Designing a nanobody against Enterococcus TnpV

The target is the TnpV protein of Enterococcus, or possibly one domain of it. The site is largely helical, and it mixes charged side chains, mostly glutamates, with hydrophobic ones, some in a short loop at the end of the chain.

Target sequence: MTGNHELSKQEMMIQEYLQENQATLYHELYLSGELMIYLKKKEEQLKTKEQKIFQKLLQQRVEQLPTELLHRTQVINQLKEKAHEMTLEDLFPV

Starting nanobody (VHH): QVQLVETGGGLVQPGGSLRLSCTASGFTFSSDITTWYRQAPGKQRELVAVIFGITGRTNYTDSVRGRFTISRDNTKNMVYLQMNSLKPEDTAVYYCNVLGTGSWGQGTQVTVSS

Every structure and effect described here is a computed prediction, and none has been confirmed by experiment. Residues are numbered sequentially along each chain, not by an antibody scheme.

In the starting model, binder residues from all three CDR loops and the framework gather around target Phe92. CDR2 lies along the target helix bearing Glu81, Lys82, Glu85 and Glu89, while CDR3 reaches target Met13 and Glu16. Framework residues Tyr37, Arg45 and Trp104 meet target Glu20. Each mutant makes one or more swaps in the incumbent, the best binder so far, and is compared with it.

1. Phe52 to Leu changes a CDR2 residue that rests against target Glu85, Glu89 and Phe92. Predicted affinity falls, and the starting design stays. The mutant cannot be placed reliably, so its contacts are unknown, but leucine may cover this surface less well than a flat ring.

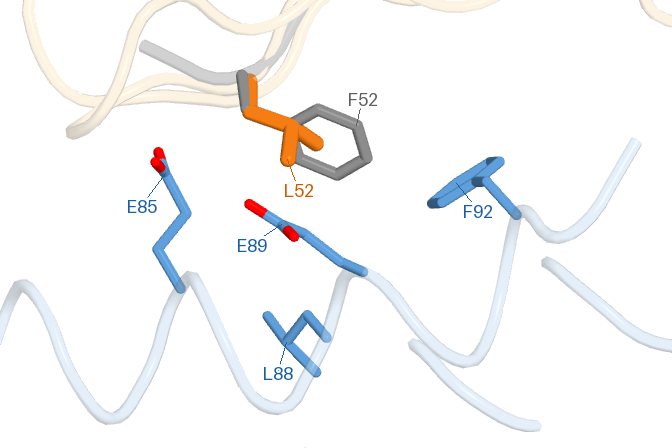
Phe52 to Leu, overlaid on the earlier pose, with the old side chain gray, the new one orange and target Glu85, Leu88, Glu89 and Phe92 blue. These views use one predicted model apiece and draw its polar contacts as dashes; the discussion ignores those that don't recur across predictions.

2. Ser31 to His alters a CDR1 residue that only grazes target Glu85. Predicted affinity is about the same, and the swap is not kept. Histidine makes the same marginal contact, which suggests a position at the edge of the interface.

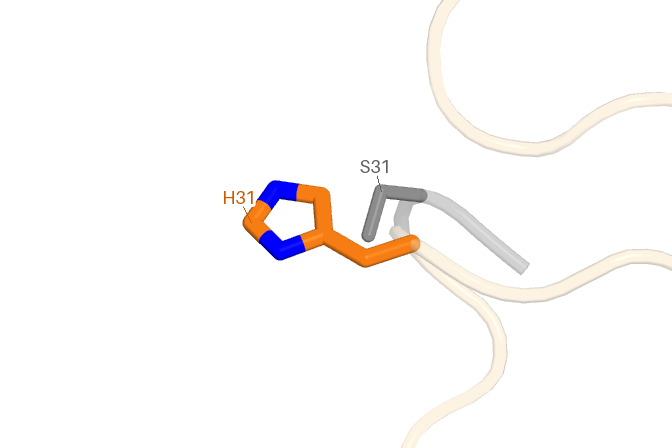
Ser31 to His, with no target residue close enough to draw.

3. Thr101 to Tyr, in CDR3, replaces a residue in faint contact with target Glu16. Predicted affinity holds level, so the incumbent stays. The larger ring engages Glu16 no further, and CDR2 loses some packing against target Lys82 and Glu89. Extra bulk here apparently finds little to fill.

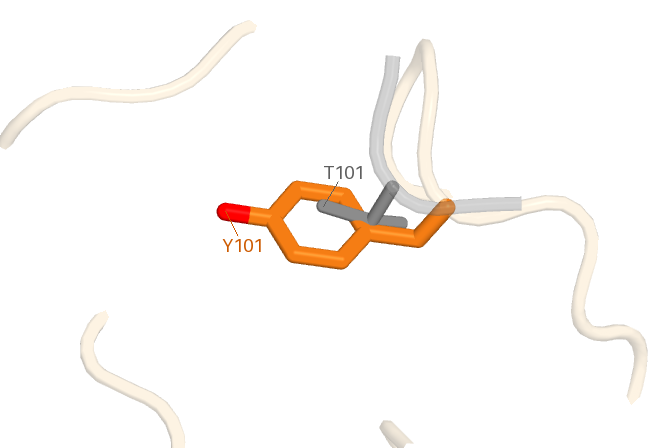
Thr101 to Tyr, with no target residue within drawing range.

4. Gly53 to Pro changes a CDR2 residue whose backbone hydrogen-bonds to target Glu85. Predicted affinity rises, and this mutant becomes the incumbent. Proline has no amide hydrogen to donate and merely brushes Glu85. Binder Thr55 gains contact with target Met86, while binder Ile33 and Arg57 lose packing against target Phe92 and Glu89, respectively. Proline restricts the backbone, so it may hold the loop in a useful shape.

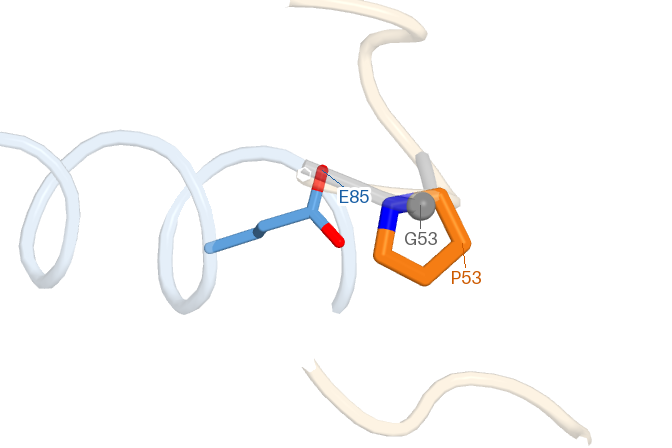
Gly53 to Pro beside target Glu85.

5. Pro53 to Ser replaces the ring that lightly touches target Glu85. The mutant is a poorer predicted binder, and proline stays. Serine restores the backbone hydrogen bond to Glu85, and binder Ile33 again meets target Phe92. Since these gains do not compensate, loop shape probably matters more than that bond.

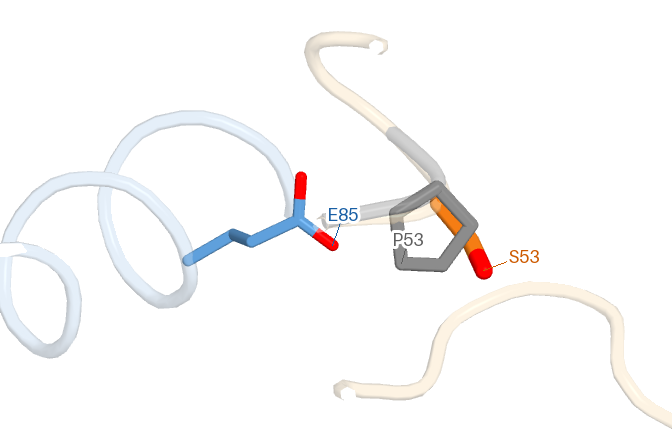
Pro53 to Ser beside target Glu85.

6. Pro53 to Ser now comes with Thr55 to Gly. The proline skims target Glu85, while the threonine, also in CDR2, lies against target Lys82 and Met86 and hydrogen-bonds to Glu85 and Glu89. Predicted affinity falls sharply, with no dependable pose, and both swaps are dropped. Serine alone costs less, so the extra loss points to Gly55, which removes a side chain and may loosen the loop further.

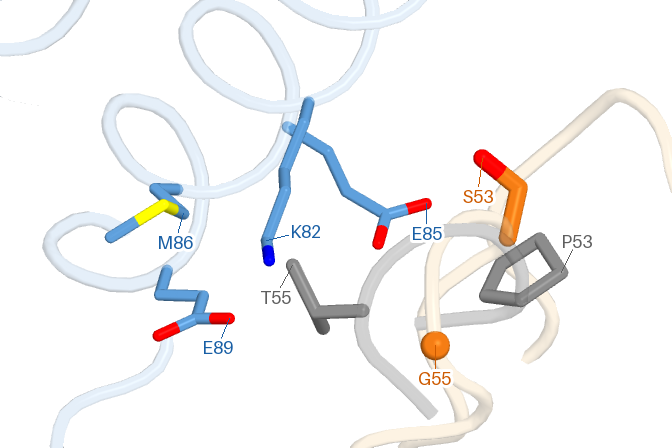
Pro53 to Ser and Thr55 to Gly, overlaid on the earlier pose, with target Lys82, Glu85, Met86 and Glu89.

7. Phe52 to Tyr adds a hydroxyl to the ring that contacts target Glu85, Glu89 and Phe92. This is a much poorer predicted binder, and it is discarded. Its placement is uncertain, but the hydroxyl may be hard to fit or to solvate in a snug space.

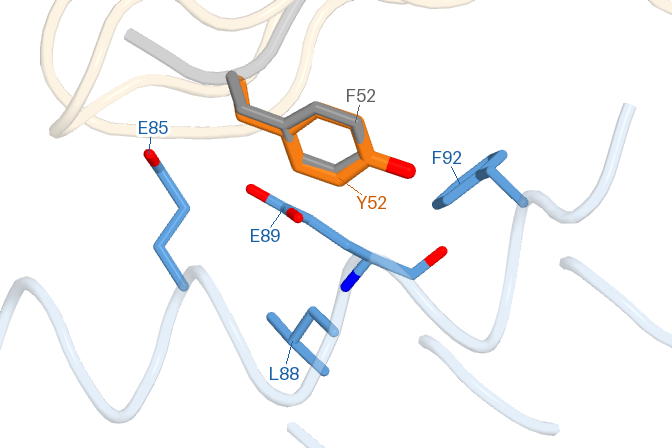
Phe52 to Tyr, overlaid on the earlier pose, with target Glu85, Leu88, Glu89 and Phe92.

8. Ile54 to Asp changes a CDR2 residue that lies across target Glu81, Lys82 and Glu85, with a backbone hydrogen bond to the last. Predicted affinity falls steeply, and isoleucine stays. No trustworthy pose emerges. Aspartate probably sacrifices nonpolar packing while bringing a negative charge near the glutamates.

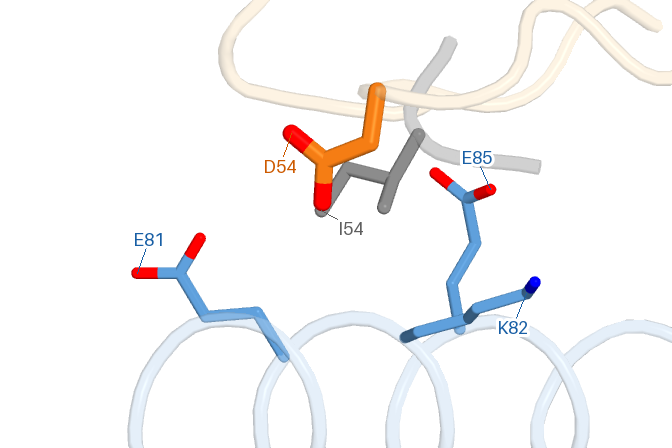
Ile54 to Asp, overlaid on the earlier pose, with target Glu81, Lys82 and Glu85.

9. Ile33 to Tyr enlarges a CDR1 side chain that sits against target Leu88. The fall in predicted affinity is large, and the incumbent stands. The new contacts cannot be read with confidence, though tyrosine may be too bulky for so central a position.

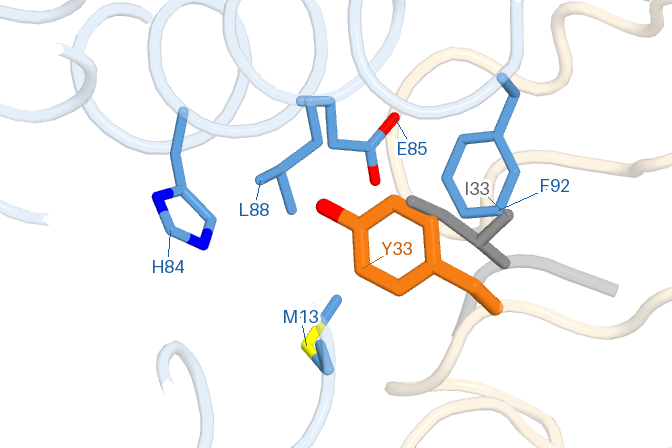
Ile33 to Tyr among target Met13, His84, Glu85, Leu88 and Phe92.

10. Phe52 to Trp puts a larger aromatic group where phenylalanine meets target Glu85, Glu89 and Phe92. Predicted affinity falls, so phenylalanine remains. Tryptophan keeps those partners, and binder Leu99 gains contact with target Glu16. However, binder Ile54 loses target Lys82, and binder Thr55 loses target Met86 and its hydrogen bond to Glu89. The bigger ring seems to fit at its neighbours' expense.

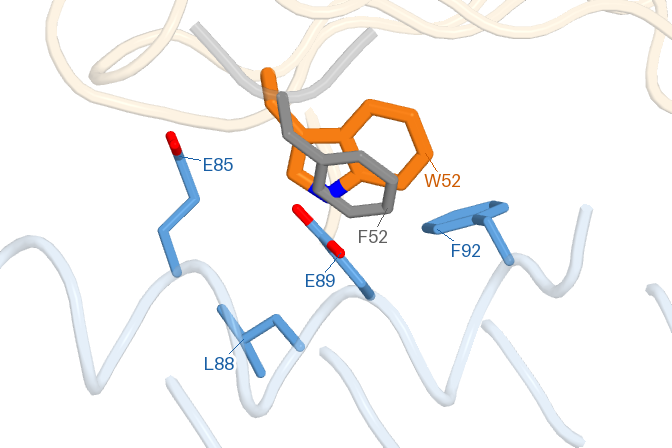
Phe52 to Trp with target Glu85, Leu88, Glu89 and Phe92.

11. Phe52 to Leu is repeated with Pro53 present, again replacing the ring beside target Glu85, Glu89 and Phe92. The result is a far poorer predicted binder with no reliable placement, and it is set aside. Whatever proline does for the loop, it does not appear to make the ring dispensable.

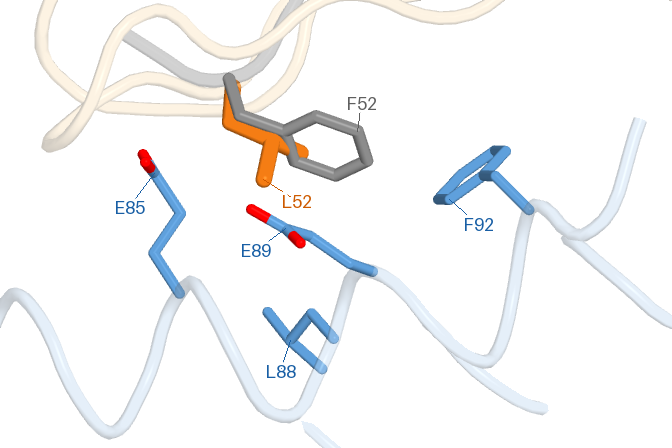
Phe52 to Leu, overlaid on the earlier pose, near target Glu85, Leu88, Glu89 and Phe92.

12. Leu99 to Asn puts a polar amide at a CDR3 position touching target Met13 and Phe92. Predicted affinity rises greatly, giving a new incumbent. Asparagine keeps the same partners, and binder Ile33 regains target Phe92. Meanwhile binder Tyr37 loses its hydrogen bond to target Asn21, and binder Thr55 loses its contact with target Met86 and its bond to Glu89. These changes do not explain so large a gain.

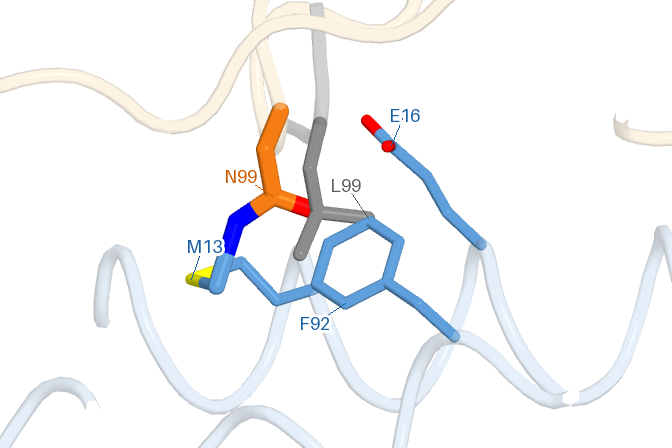
Leu99 to Asn with target Met13, Glu16 and Phe92.

13. Pro53 to Phe exchanges the CDR2 proline, still just touching target Glu85, for an aromatic residue. Predicted affinity falls a long way, and proline is retained. Like glycine and serine, phenylalanine makes the backbone hydrogen bond to Glu85 yet trails proline, again suggesting that backbone restraint is what counts.

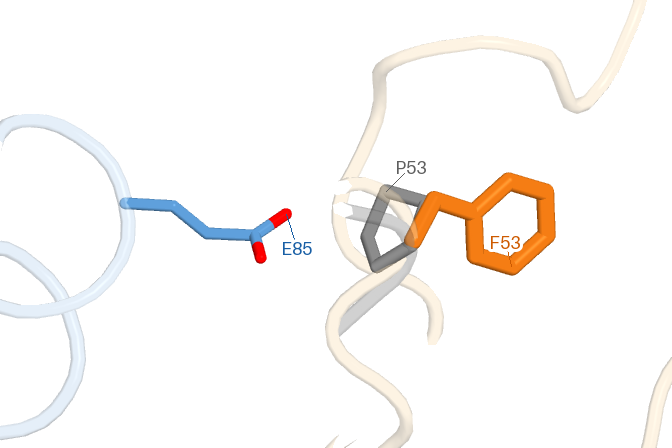
Pro53 to Phe beside target Glu85.

14. Thr55 to Ile is paired with Asn99 to Phe. The threonine touches target Lys82 and hydrogen-bonds to Glu85, and the asparagine touches target Met13 and Phe92. The mutant is a better predicted binder, and both swaps are carried forward. Ile55 gives up the side-chain hydrogen bond, keeps the backbone one and spreads over target Lys82, Glu85, Met86 and Glu89. Phe99 adds target Glu16 and Leu91 to that position's partners. Binder Ile33 and Arg57 also gain packing against Glu85 and Glu89, respectively. Broader nonpolar contact is a plausible cause, but neither swap can be credited alone.

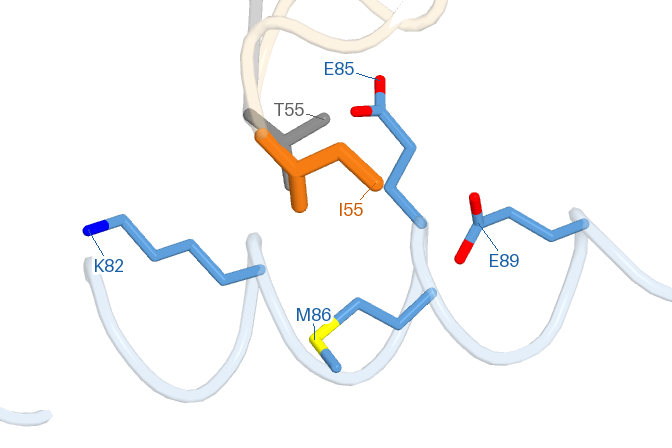
Thr55 to Ile with target Lys82, Glu85, Met86 and Glu89.

15. Thr34 to Met, in CDR1, accompanies Arg57 to Lys, in CDR2. The threonine has no consistent target contact, whereas the arginine leans on target Glu89 and forms a salt bridge with it. Predicted affinity is essentially unchanged, and neither swap is kept. Met34 also makes no lasting contact, and Lys57 keeps the bridge without the packing. Binder Asn59 and Asn97 gain hydrogen bonds to the target's Val94 backbone and Glu16, respectively. Either positive side chain may serve at position 57.

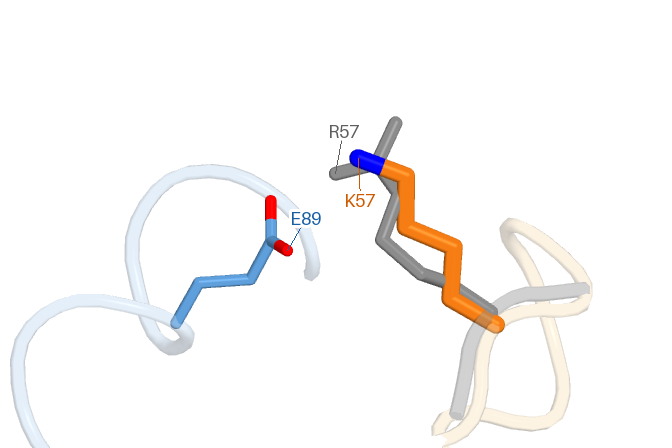
Arg57 to Lys beside target Glu89.

16. Phe99 to Tyr adds a hydroxyl to the CDR3 ring lying among target Met13, Glu16, Leu91 and Phe92. Predicted affinity falls, and the incumbent stays. Tyrosine keeps Met13 and Phe92 but trades Glu16 and Leu91 for target Leu88. Asparagine does well here, so a shift of the longer ring is a likelier cause than polarity alone.

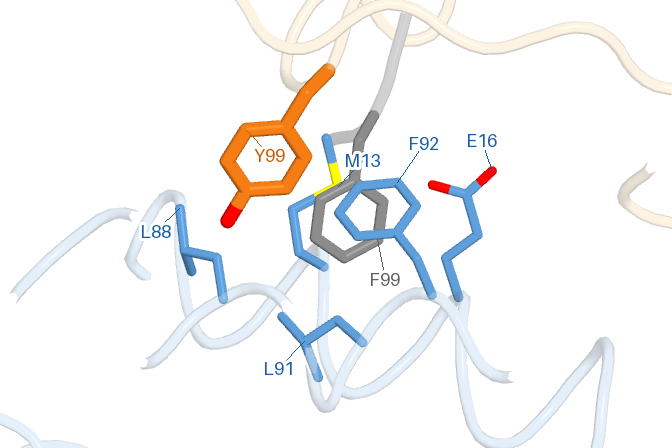
Phe99 to Tyr among target Met13, Glu16, Leu88, Leu91 and Phe92.

17. Ile33 to Leu is combined with Phe52 to Tyr. Both old residues touch target Glu85 and Phe92, with the isoleucine also reaching Leu88 and the phenylalanine Glu89. The pair makes a much poorer predicted binder and is dropped. Leu33 keeps its partners, but binder Tyr52, Thr35 and Val50 all lose target Phe92. Binder Ile55 loses Glu89, although binder Asn59 gains a hydrogen bond to the target's Val94 backbone. The cluster around Phe92 seems to open. Mutant 7 makes tyrosine the main suspect, without clearing leucine.

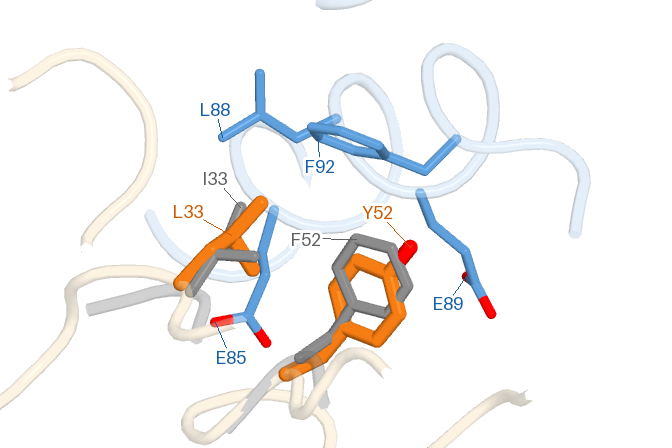
Ile33 to Leu and Phe52 to Tyr with target Glu85, Leu88, Glu89 and Phe92.

18. Gly100 to Glu adds a side chain at a CDR3 position whose backbone hydrogen-bonds to target Glu16. Predicted affinity falls heavily, so glycine stays. Glu100 forms a salt bridge with target Lys9, but the backbone bond disappears, and binder Phe99 exchanges Glu16 for target Leu88. Added bulk or charge repulsion may push the loop away from Glu16.

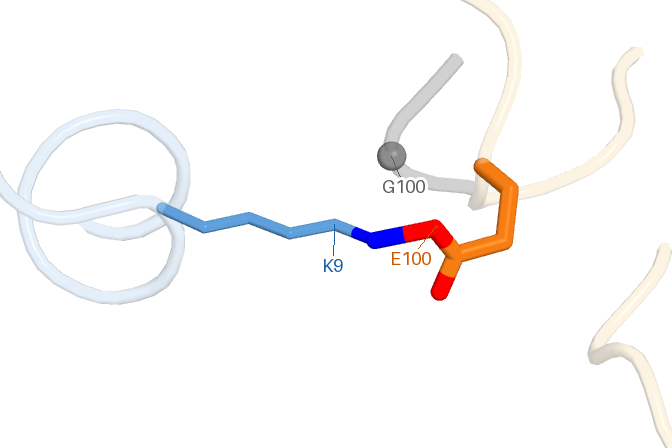
Gly100 to Glu near target Lys9, with the old binder overlaid on the new pose.

19. Thr35 to Val comes with Gly100 to Phe. The CDR1 threonine contacts target Phe92, and the glycine backbone bonds to target Glu16. This mutant is a far poorer predicted binder, and the incumbent is retained. With no credible pose and neither swap tested alone, the cause is unclear, though the result fits the idea that position 100 has little room for a large side chain.

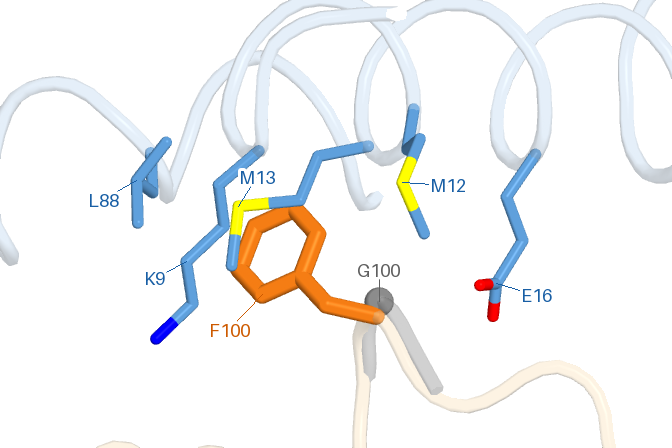
Gly100 to Phe, overlaid on the earlier pose, with target Lys9, Met12, Met13, Glu16 and Leu88.

The best design overall is mutant 14, which differs from the start by Gly53 to Pro, Thr55 to Ile and Leu99 to Phe. It is a far better predicted binder than the starting nanobody, and its interface is modelled with confidence.

Final sequence: QVQLVETGGGLVQPGGSLRLSCTASGFTFSSDITTWYRQAPGKQRELVAVIFPIIGRTNYTDSVRGRFTISRDNTKNMVYLQMNSLKPEDTAVYYCNVFGTGSWGQGTQVTVSS

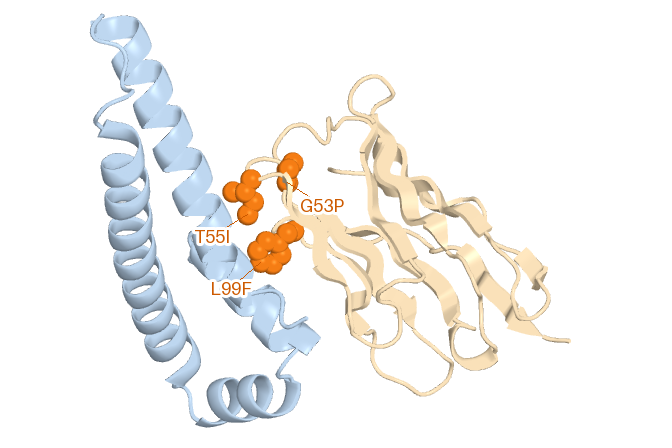
The whole final complex, with the target pale blue, the binder pale orange and side chains that differ from the start as orange spheres.

The predictions favor a binder that surrounds target Phe92 with closely fitted, mostly nonpolar side chains, here Ile33, Thr35, Leu47, Val50, Phe52 and Phe99. Position 52 is exacting, with phenylalanine preferred over leucine, tyrosine and tryptophan. Position 99 accepts more varied chemistry: asparagine does well, and phenylalanine together with Ile55 does best.

Along the target helix from Glu81 to Glu89, they favor proline at binder position 53, nonpolar side chains at 54 and 55 with backbone hydrogen bonds to target Glu85, and arginine or lysine at 57 facing target Glu89. Even charged target residues offer packing surface along their carbon chains. Binder Gly100 is favored beside target Glu16, and framework Tyr37, Arg45 and Trp104 still meet target Glu20, although no swap tests them. The predictions argue against an acid at binder position 54, glycine at 55 in a loop lacking the proline, tyrosine at 33 and large side chains at 100. They also caution against gaining a hydrogen bond or salt bridge at the cost of the surrounding fit.